# Antibody mutations against a SpoIIAA-like protein

Our target was a SpoIIAA-like protein from Geothermobacter hydrogeniphilus, possibly a single domain of it.

Target sequence: MDLWFDEKNNIAYIVLTGTLNKDIVLEALESTINCDKYKNGMCRLWDLRNADFSELKSEDIMSIATKSCKLSSTVSEVNVAIVVKDDLDYGLSRMFQSYTNRTSQNMVFRTIEEAEQWLMEVG

Starting antibody Fv, with VH and VL each numbered sequentially: VH: EVQLVESGGGLVQPGGSLRLSCAASGFTFSYSQMHWVRQAPGKGLEWVASIFVIFGDTYYADSVKGRFTISADTSKNTAYLQMNSLRAEDTAVYYCARAGDGDRPDYGGMHYWGQGTLVTVSS VL: DIQMTQSPSSLSASVGDRVTITCRASQSIFHNLAWYQQKPGKAPKLLIYSAIFLLSGVPSRFSGSRSGTDFTLTISSLQPEDFATYYCQQIADIPYTFGQGTKVEIK

Here is the predicted structure of the unmutated complex.
């Protein structure tokens, strides 16, 4: 996991590679939020273009969504961009988005540039 | 090029059954979320049902729950809407639609629509 | 369920007019709203996604905005091809409810 912060634009960048499972994703989320540089309401950009979602199941997507919704229950609006390469990863990210849209704003992209533009416009 | 083509509409008596088909091409069907949206003559749009094709998870409007079944056949790239116990208020043009896909940012909305198929339920 | 209250139900306007259509959500949906155009006998076409972003190929006279739970579609200078019915739709939670529609007619 690579985690870095663009403090000027108020974005946390989370890079995951390799085969993902529920525990890897949840641990990455916990590490990001507990980092000293992470400020409440900071936008998140997940760069998952080199990640493999093939081991994720419907139950895993729901568990990740539930944890994300709990965090989004704060008073601040949280915008999350998810950047993926493969059609499977895109489809599963769309499923995650569908479960979380009631408590936060999530959007799925194929490029970092489009994700960054979207985060700046909605934030 | 993304295409959605509905078929199977027609005239049916109250209490009857009808199966609609949505033949899909130009995208990876297995990783898609597919929708049915209907429009009664002279009325607005109403969401009917959705499926996440990959896991087969389905969702329905309360007005059709228990009577309609959405399904997908990945070997034929086709989504279906089985409509049972039809009522006069089910008379509408039925559209299949697809949320955004992998070539562009996830639009969050229903970007691709078929041309619709008319279902008339009358005694 | 999230209710979408769209207004007006219809309006009459001339070519070149500025047209404004509004939707109000019954609860917060953030930017999870889409705008569609529908012409008679045709399927809806997506115009705006995430409340404020114009779909590629849609003319720049269309714009969307959000203020809390209030959403606005604006046509800055109405053209002959813009006479249609417009719908908003929330995509925050199932059921994915639409507004009732706004018919834009020639004055």
């Amino acid at each position: 996991m690579d985690l870095w912060f663009d403090e000027k634009n108020n974005i946390a960048y989370i890079v995951l590679t390799g085969t993902l499972n529920k525990d890897i994703v949840l641990e990455a989320l916990e590490s990001t939020i507990n980092c000293d540089k992470y400020k409440n309401g900071m936008c998140r950009l997940w760069d998952l273009r080199n990640a493999d979602f093939s081991e994720l199941k419907s139950e895993d997507i729901m568990s990740i969504a539930t944890k994300s919704c709990k965090l989004s229950s704060t008073v601040s609006e949280v915008n999350v961009a998810i950047v993926v390469k493969d059609d499977l990863d895109y489809g599963l990210s769309r499923m995650f988005q569908s479960y979380t849209n009631r408590t936060s704003q999530n959007m799925v992209f194929r490029t970092i540039e489009e994700a960054e533009q979207w985060l700046m416009e909605v934030g | 090029e993304v295409q959605l083509v509905e078929s199977g509409g027609g005239l049916v008596q109250p209490g009857g059954s009808l199966r609609l088909s949505c033949a899909a091409s130009g995208f990876t069907f297995s990783y898609s979320q597919m929708h049915w949206v209907r429009q009664a003559p002279g009325k607005g749009l109403e969401w009917v049902a959705s499926i996440f094709v990959i896991f087969g998870d389905t969702y329905y409007a309360d007005s059709v729950k228990g009577r309609f079944t959405i399904s997908a056949d990945t070997s034929k790239n086709t989504a279906y809407l089985q409509m049972n116990s039809l009522r006069a208020e089910d008379t509408a043009v039925y559209y299949c639609a697809r949320a955004g896909d992998g070539d562009r940012p996830d639009y969050g909305g229903m970007h691709y629509w078929g041309q619709g198929t008319l279902v008339t339920v009358s005694s | 369920d999230i209710q979408m209250t769209q207004s007006p139900s219809s309006l009459s306007a001339s070519v070149g007019d500025r047209v404004t259509i509004t939707c109000r959500a019954s609860q917060s949906i953030f930017h999870n709203l889409a705008w569609y155009q529908q012409k008679p006998g045709k399927a809806p076409k997506l115009l705006i996604y995430s409340a404020i972003f114009l779909l590629s190929g849609v003319p720049s006279r269309f714009s969307g905005s959000r203020s809390g739970t209030d959403f606005t579609l604006t046509i800055s200078s109405l053209q002959p091809e813009d006479f249609a019915t417009y719908y908003c739709q929330q995509i925050a939670d199932i059921p994915y409810t639409f507004g009732q529609g706004t018919k834009v007619e020639i004055k």

Every structure and binding effect you will meet here is a computational prediction, and none was measured.

## Trial 1: VH F55I

For the binder carrying VH F55I, predicted association with the target was strongly disfavored relative to the baseline, our best design so far, which here was the starting Fv. The phenylalanine, in CDR-H2, had rested against target K57, S58, L92 and M95. Isoleucine is also hydrophobic, but it branches close to the backbone and may have fitted this spot poorly. The variant could not be placed reliably on the target, so that was only a guess. We kept the starting design.

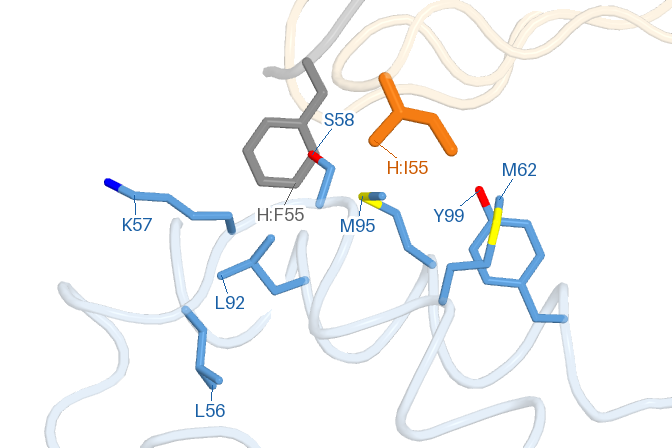
VH F55I near target K57, S58, L92 and M95, with the old side chain in gray, the new one in orange and target residues in blue. These views use one predicted model apiece and draw its polar contacts as dashes; the text counts only contacts that most of the models share.

## Trial 2: VL I91E

Predicted engagement of the target by the VL I91E variant intensified. In CDR-L3, the isoleucine had made a backbone hydrogen bond to target N101, whereas the glutamate only grazed that residue.

Now look across at CDR-H3. VH D101 and Y107 gained packing against target Y90, while VH D106 lost its packing and backbone hydrogen bond there. A backbone hydrogen bond to target R110 also passed from VH G102 to VH D101. The benefit may therefore have been indirect, through a resettling of that loop. This variant became the baseline.

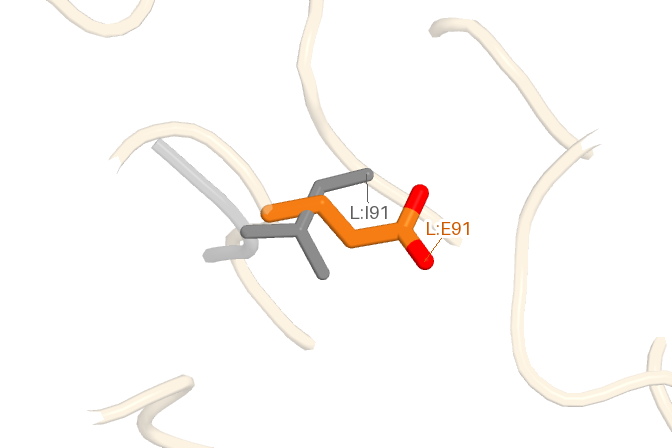
VL I91E, with no target residue close enough to be drawn.

## Trial 3: VH Y107M, VH G108Y and VL F53H

The variant with VH Y107M, VH G108Y and VL F53H behaved as a severely compromised binder in the prediction. Consider what the CDR-H3 tyrosine had been doing. VH Y107 packed against target Y90, M107, F109, R110 and E114, and hydrogen-bonded to E114 and the R110 backbone. Methionine has neither its ring nor its hydroxyl.

Next door, a bulky tyrosine replaced a glycine lying close to target R94 and M107. In CDR-L2, a more polar histidine replaced the phenylalanine covering target W118 and E121. Any of these could have hurt, and no dependable complex emerged to tell us which. The baseline stood.

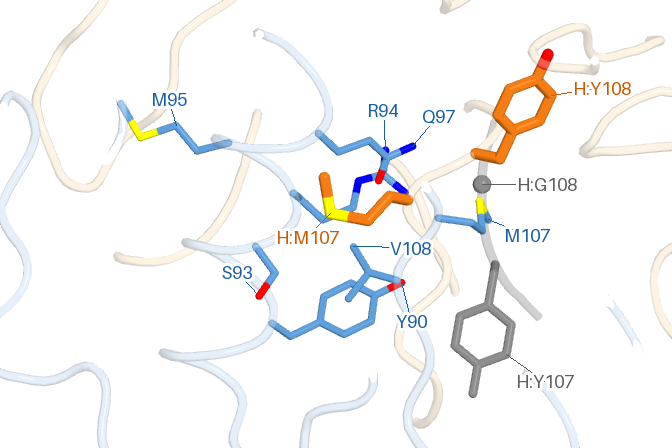
VH Y107M and G108Y, laid onto the earlier design's pose, near target Y90, R94, M107 and V108.

## Trial 4: VH Q33E and VL Y96W

With VH Q33E and VL Y96W, computed association was heavily disfavored relative to the baseline. In this baseline, the CDR-H1 glutamine had no stable target contact, and its replacement formed a salt bridge with target R94. The CDR-L3 tryptophan, like the tyrosine before it, just brushed target S98.

Meanwhile, target R110 lost its backbone hydrogen bond from VH D101 and its packing with VH Y107. So a new salt bridge was no guarantee of a better prediction, perhaps because CDR-H3 had loosened. We took neither mutation forward.

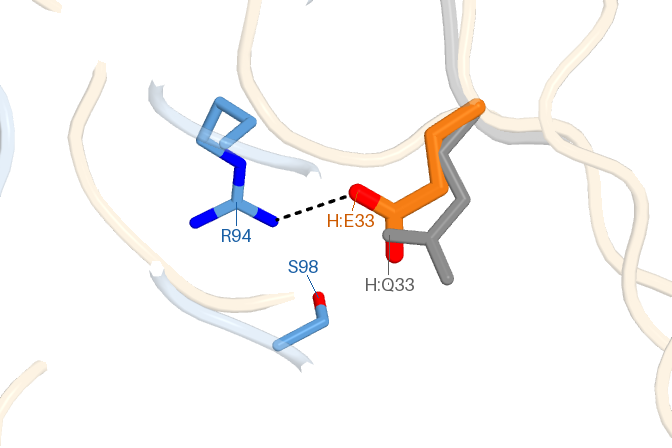
VH Q33E near target R94 and S98.

## Trial 5: VH T28H and VL F30I

Modelled engagement by the variant with VH T28H and VL F30I waned. The CDR-H1 histidine preserved the threonine's hydrogen bond and packing with target D87. In CDR-L1, though, the phenylalanine had spanned target E77, T103, S104 and Q105, and isoleucine reached only E77 and S104.

VL Y96 gained a hydrogen bond to target S98, but VH D101 lost packing with target Y90, as did VH Y107 with target R110. Reduced coverage was a plausible cause, although neither mutation was tested alone. The baseline was unchanged.

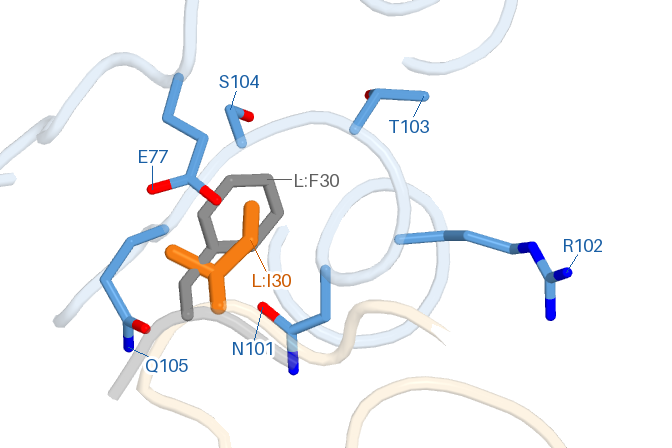
VL F30I near target E77, T103, S104 and Q105.

## Trial 6: VL F30L and VL F53M

The variant with VL F30L and VL F53M behaved, by prediction, as a binder roughly equivalent to the baseline. Leucine held on to target E77, S104 and Q105, giving up only T103. Methionine covered target W118 and E121, as phenylalanine had. The backbone hydrogen bond between VL A92 and target R102 disappeared.

Apparently neither position strictly needed an aromatic ring, provided a hydrophobic side chain covered much the same surface. With no gain, we kept both phenylalanines.

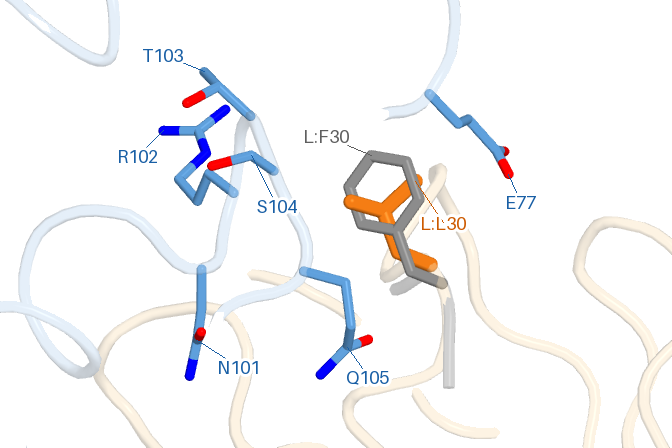
VL F30L near target E77, T103, S104 and Q105.

## Trial 7: VH Q33E, F55G and G56S

For the binder carrying VH Q33E, F55G and G56S, predicted association fell far below the baseline. Glycine removed the ring that had lain against target K57, S58, L92 and M95. Neither VH Q33 nor VH G56 had a stable contact to lose, although moving a glycine can alter a loop's preferred shape. There was no trustworthy pose to inspect, and we could not apportion the blame. All three were dropped.

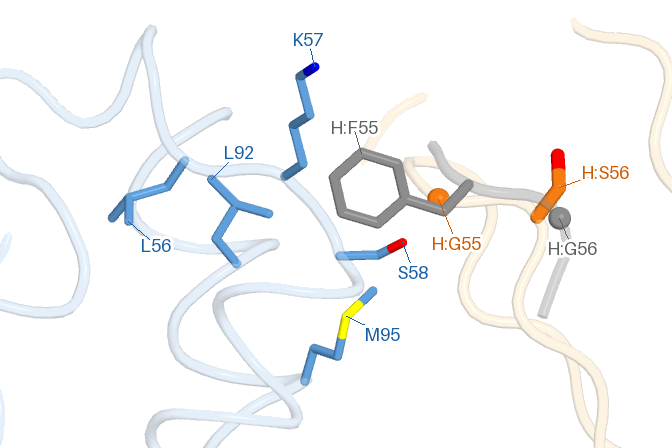
VH F55G and G56S near target K57, S58, L92 and M95.

## Trial 8: VH Q33E

Computed engagement by the variant with VH Q33E alone waned sharply. The glutamine had no lasting target contact, and the variant yielded no reliable pose, so contacts could not explain the loss. One possibility was that this baseline accommodated the added charge poorly, despite target R94 nearby. The mutation by itself was enough for a large setback, which cautioned us against blaming its partners in trials 4 and 7. The glutamine stayed.

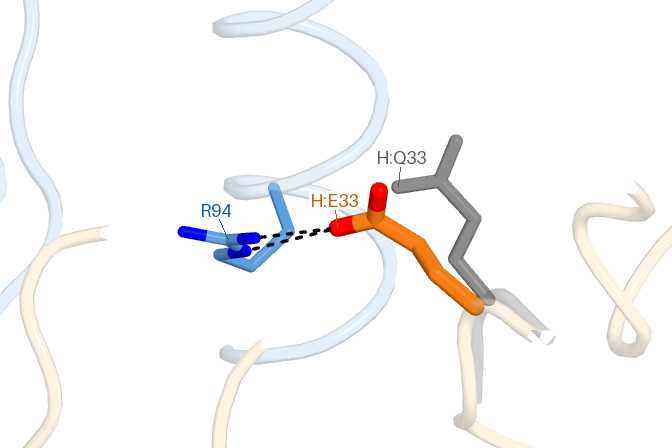
VH Q33E near target R94.

## Trial 9: VH Y31W, F52I and Y107V

The variant with VH Y31W, F52I and Y107V was predicted to behave as a badly compromised binder. Three aromatic contacts changed together: VH Y31 had packed against target D87 and L88, VH F52 against target M95 and S98, and VH Y107 against the patch around target Y90 and F109.

Valine could hardly match that last tyrosine's reach and had no hydroxyl for hydrogen bonding. As in trial 3, however, other mutations came along and the complex could not be modelled with confidence, so the tyrosine's importance remained an inference. We kept the baseline.

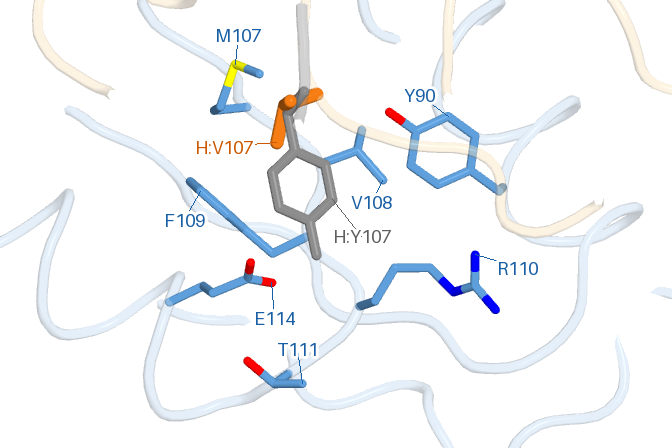
VH Y107V near target Y90, M107, F109, R110 and E114.

## Trial 10: VH T28I, VH P105M and VL Y49K

With VH T28I, VH P105M and VL Y49K, modelled association was strongly disfavored relative to the baseline. Isoleucine removed the hydroxyl from a residue that had hydrogen-bonded to target D87. Lysine put a charge where a framework tyrosine had packed against the hydrophobic target M107. Methionine replaced a CDR-H3 proline that only skimmed target E114. The first two looked like chemical mismatches, but no credible pose was available to check. None was retained.

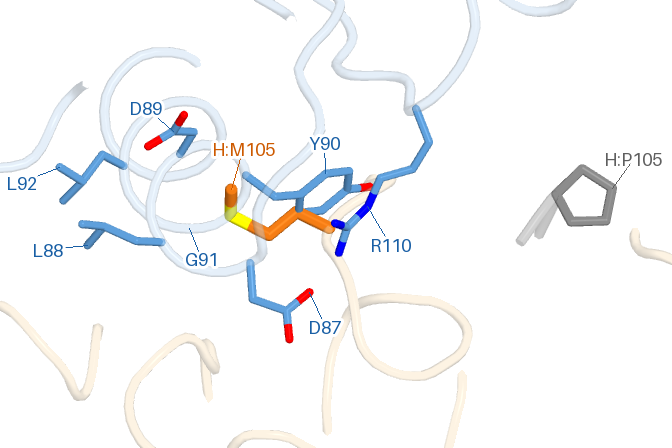
VH P105M, laid onto the earlier design's pose, near target D87, L88, Y90 and R110.

## Trial 11: VH F55S and VL P95L

Predicted engagement by the variant with VH F55S and VL P95L intensified. Of the phenylalanine's partners, target K57, S58, L92 and M95, serine kept only M95. VL position 95, in CDR-L3, had no stable target contact before or after.

Notice the neighbors. VH F52 gained packing with target Y99, and VH I54 with target M95, although VH D57 lost its hydrogen bond to target S58. At target R102, packing from VL I2 replaced that from VL D93. A small polar residue may have let CDR-H2 settle in a way isoleucine had not, but the VL mutation could equally have been responsible. Both entered the baseline.

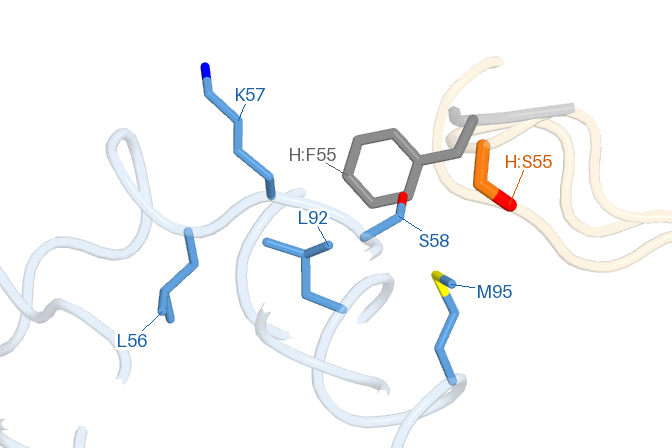
VH F55S near target K57, S58, L92 and M95.

## Trial 12: VL S50G

Variant VL S50G behaved as a greatly compromised binder in the prediction. This CDR-L2 serine had hydrogen-bonded to target W118, and glycine made no lasting contact.

The effects spread. VH Q33 lost a hydrogen bond that it made to target R94 in this baseline, VH I54 lost packing with target M95, and VH Y107 lost packing with target E114. VL E91 did gain a backbone hydrogen bond to target N101. Since this was a single mutation, it suggested that the little hydroxyl helped hold the wider interface in place. We kept the serine.

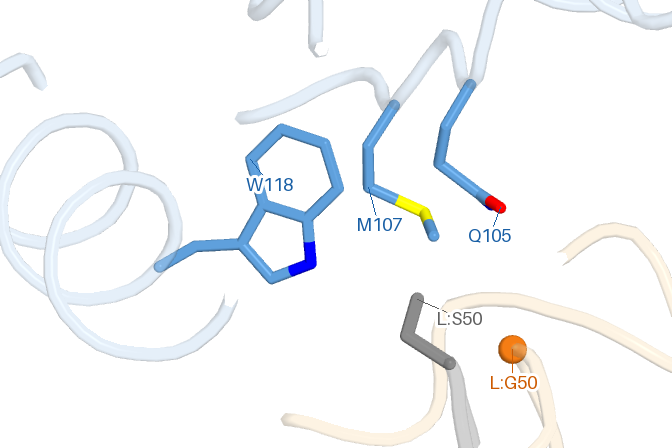
VL S50G near target Q105, M107 and W118.

## Trial 13: VH Q33E and VL Y96W

For the binder carrying VH Q33E and VL Y96W, predicted association was disfavored relative to the baseline. The glutamine's hydrogen bond to target R94 became a salt bridge, while tryptophan gave up the tyrosine's faint contacts with target R94 and S98.

VH G102 gained a backbone hydrogen bond to target Y90, but packing was lost between VH Y107 and target Y90, VL Y49 and target M107, and VL I94 and target Y99. Those losses may have outweighed the charge pairing. The baseline held.

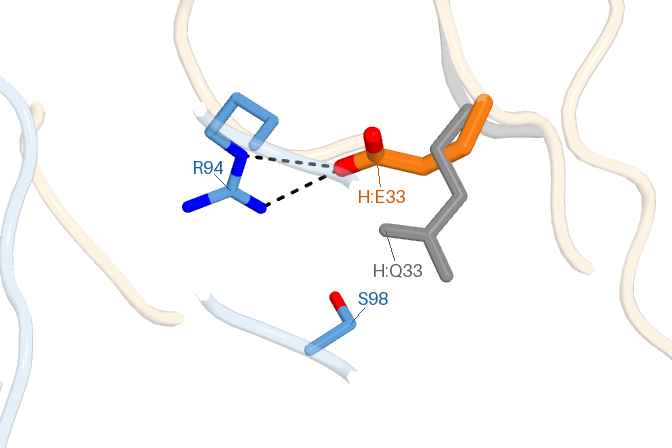
VH Q33E beside target R94 and S98.

## Trial 14: VH Q33E, A99P and P105A

Modelled engagement by the variant with VH Q33E, A99P and P105A intensified. Glutamate again replaced the hydrogen bond to target R94 with a salt bridge. This time, proline at VH position 99 also packed against that arginine, which alanine had scarcely reached. Alanine at VH position 105 only grazed target E114, like the proline before it, and VL Q27 lost a hydrogen bond to target R102.

Shifting a proline within CDR-H3 may have shaped the loop to support the salt bridge, but we could not credit any one mutation. All three were carried forward.

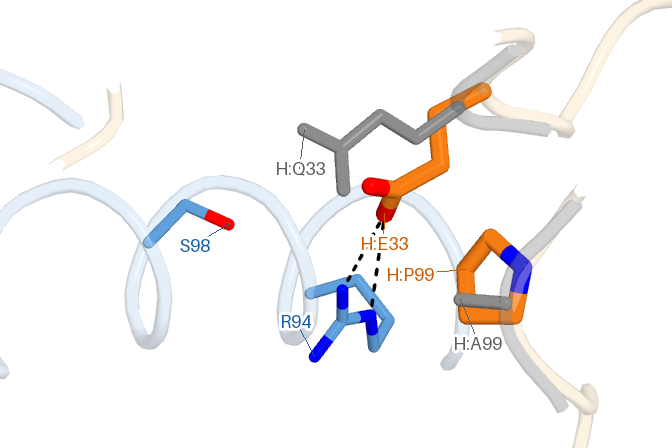
VH Q33E and A99P near target R94 and S98.

## What the predictions favored

The best design combined VH Q33E, F55S, A99P and P105A with VL I91E and P95L. Its predicted binding was far better than that of the starting Fv, and its interface was modelled with confidence.

Final sequence: VH: EVQLVESGGGLVQPGGSLRLSCAASGFTFSYSEMHWVRQAPGKGLEWVASIFVISGDTYYADSVKGRFTISADTSKNTAYLQMNSLRAEDTAVYYCARPGDGDRADYGGMHYWGQGTLVTVSS VL: DIQMTQSPSSLSASVGDRVTITCRASQSIFHNLAWYQQKPGKAPKLLIYSAIFLLSGVPSRFSGSRSGTDFTLTISSLQPEDFATYYCQQEADILYTFGQGTKVEIK

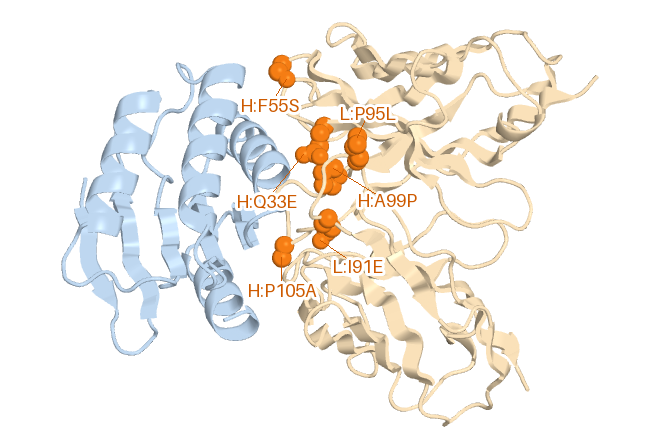
The whole final complex, with the target in pale blue, the binder in pale orange and side chains that differ from the start as orange spheres.

So what did this target want? The predictions favored a tyrosine at VH 107, packing around target Y90, M107 and F109 and hydrogen-bonding to E114 and the R110 backbone. Hydrophobic VH F52 and I54 covered the helix around target M95, with VH D57 and Y59 hydrogen-bonding to target Y99. At target D87 and L88, VH T28 supplied a hydrogen bond and VH Y31 a ring for packing.

On the VL side, the models favored a hydroxyl at position 50 for target W118, and broad hydrophobic side chains at 30 and 53, where leucine and methionine were tolerated together. VL Y49 covered target M107, VL H31 and N32 hydrogen-bonded along target N101 to Q105, and VL R66 paired with target E77. Glutamate was preferred to isoleucine at VL 91, despite little direct contact.

The predictions argued against VL S50G and, in the starting background, VH F55I, although serine at VH 55 was favored alongside VL P95L. Less directly, they argued against combinations that removed VH Y107 or introduced VL Y96W. And they favored glutamate at VH 33 only in company with VH A99P and P105A: a salt bridge to target R94 appeared to pay only when the surrounding loops suited it.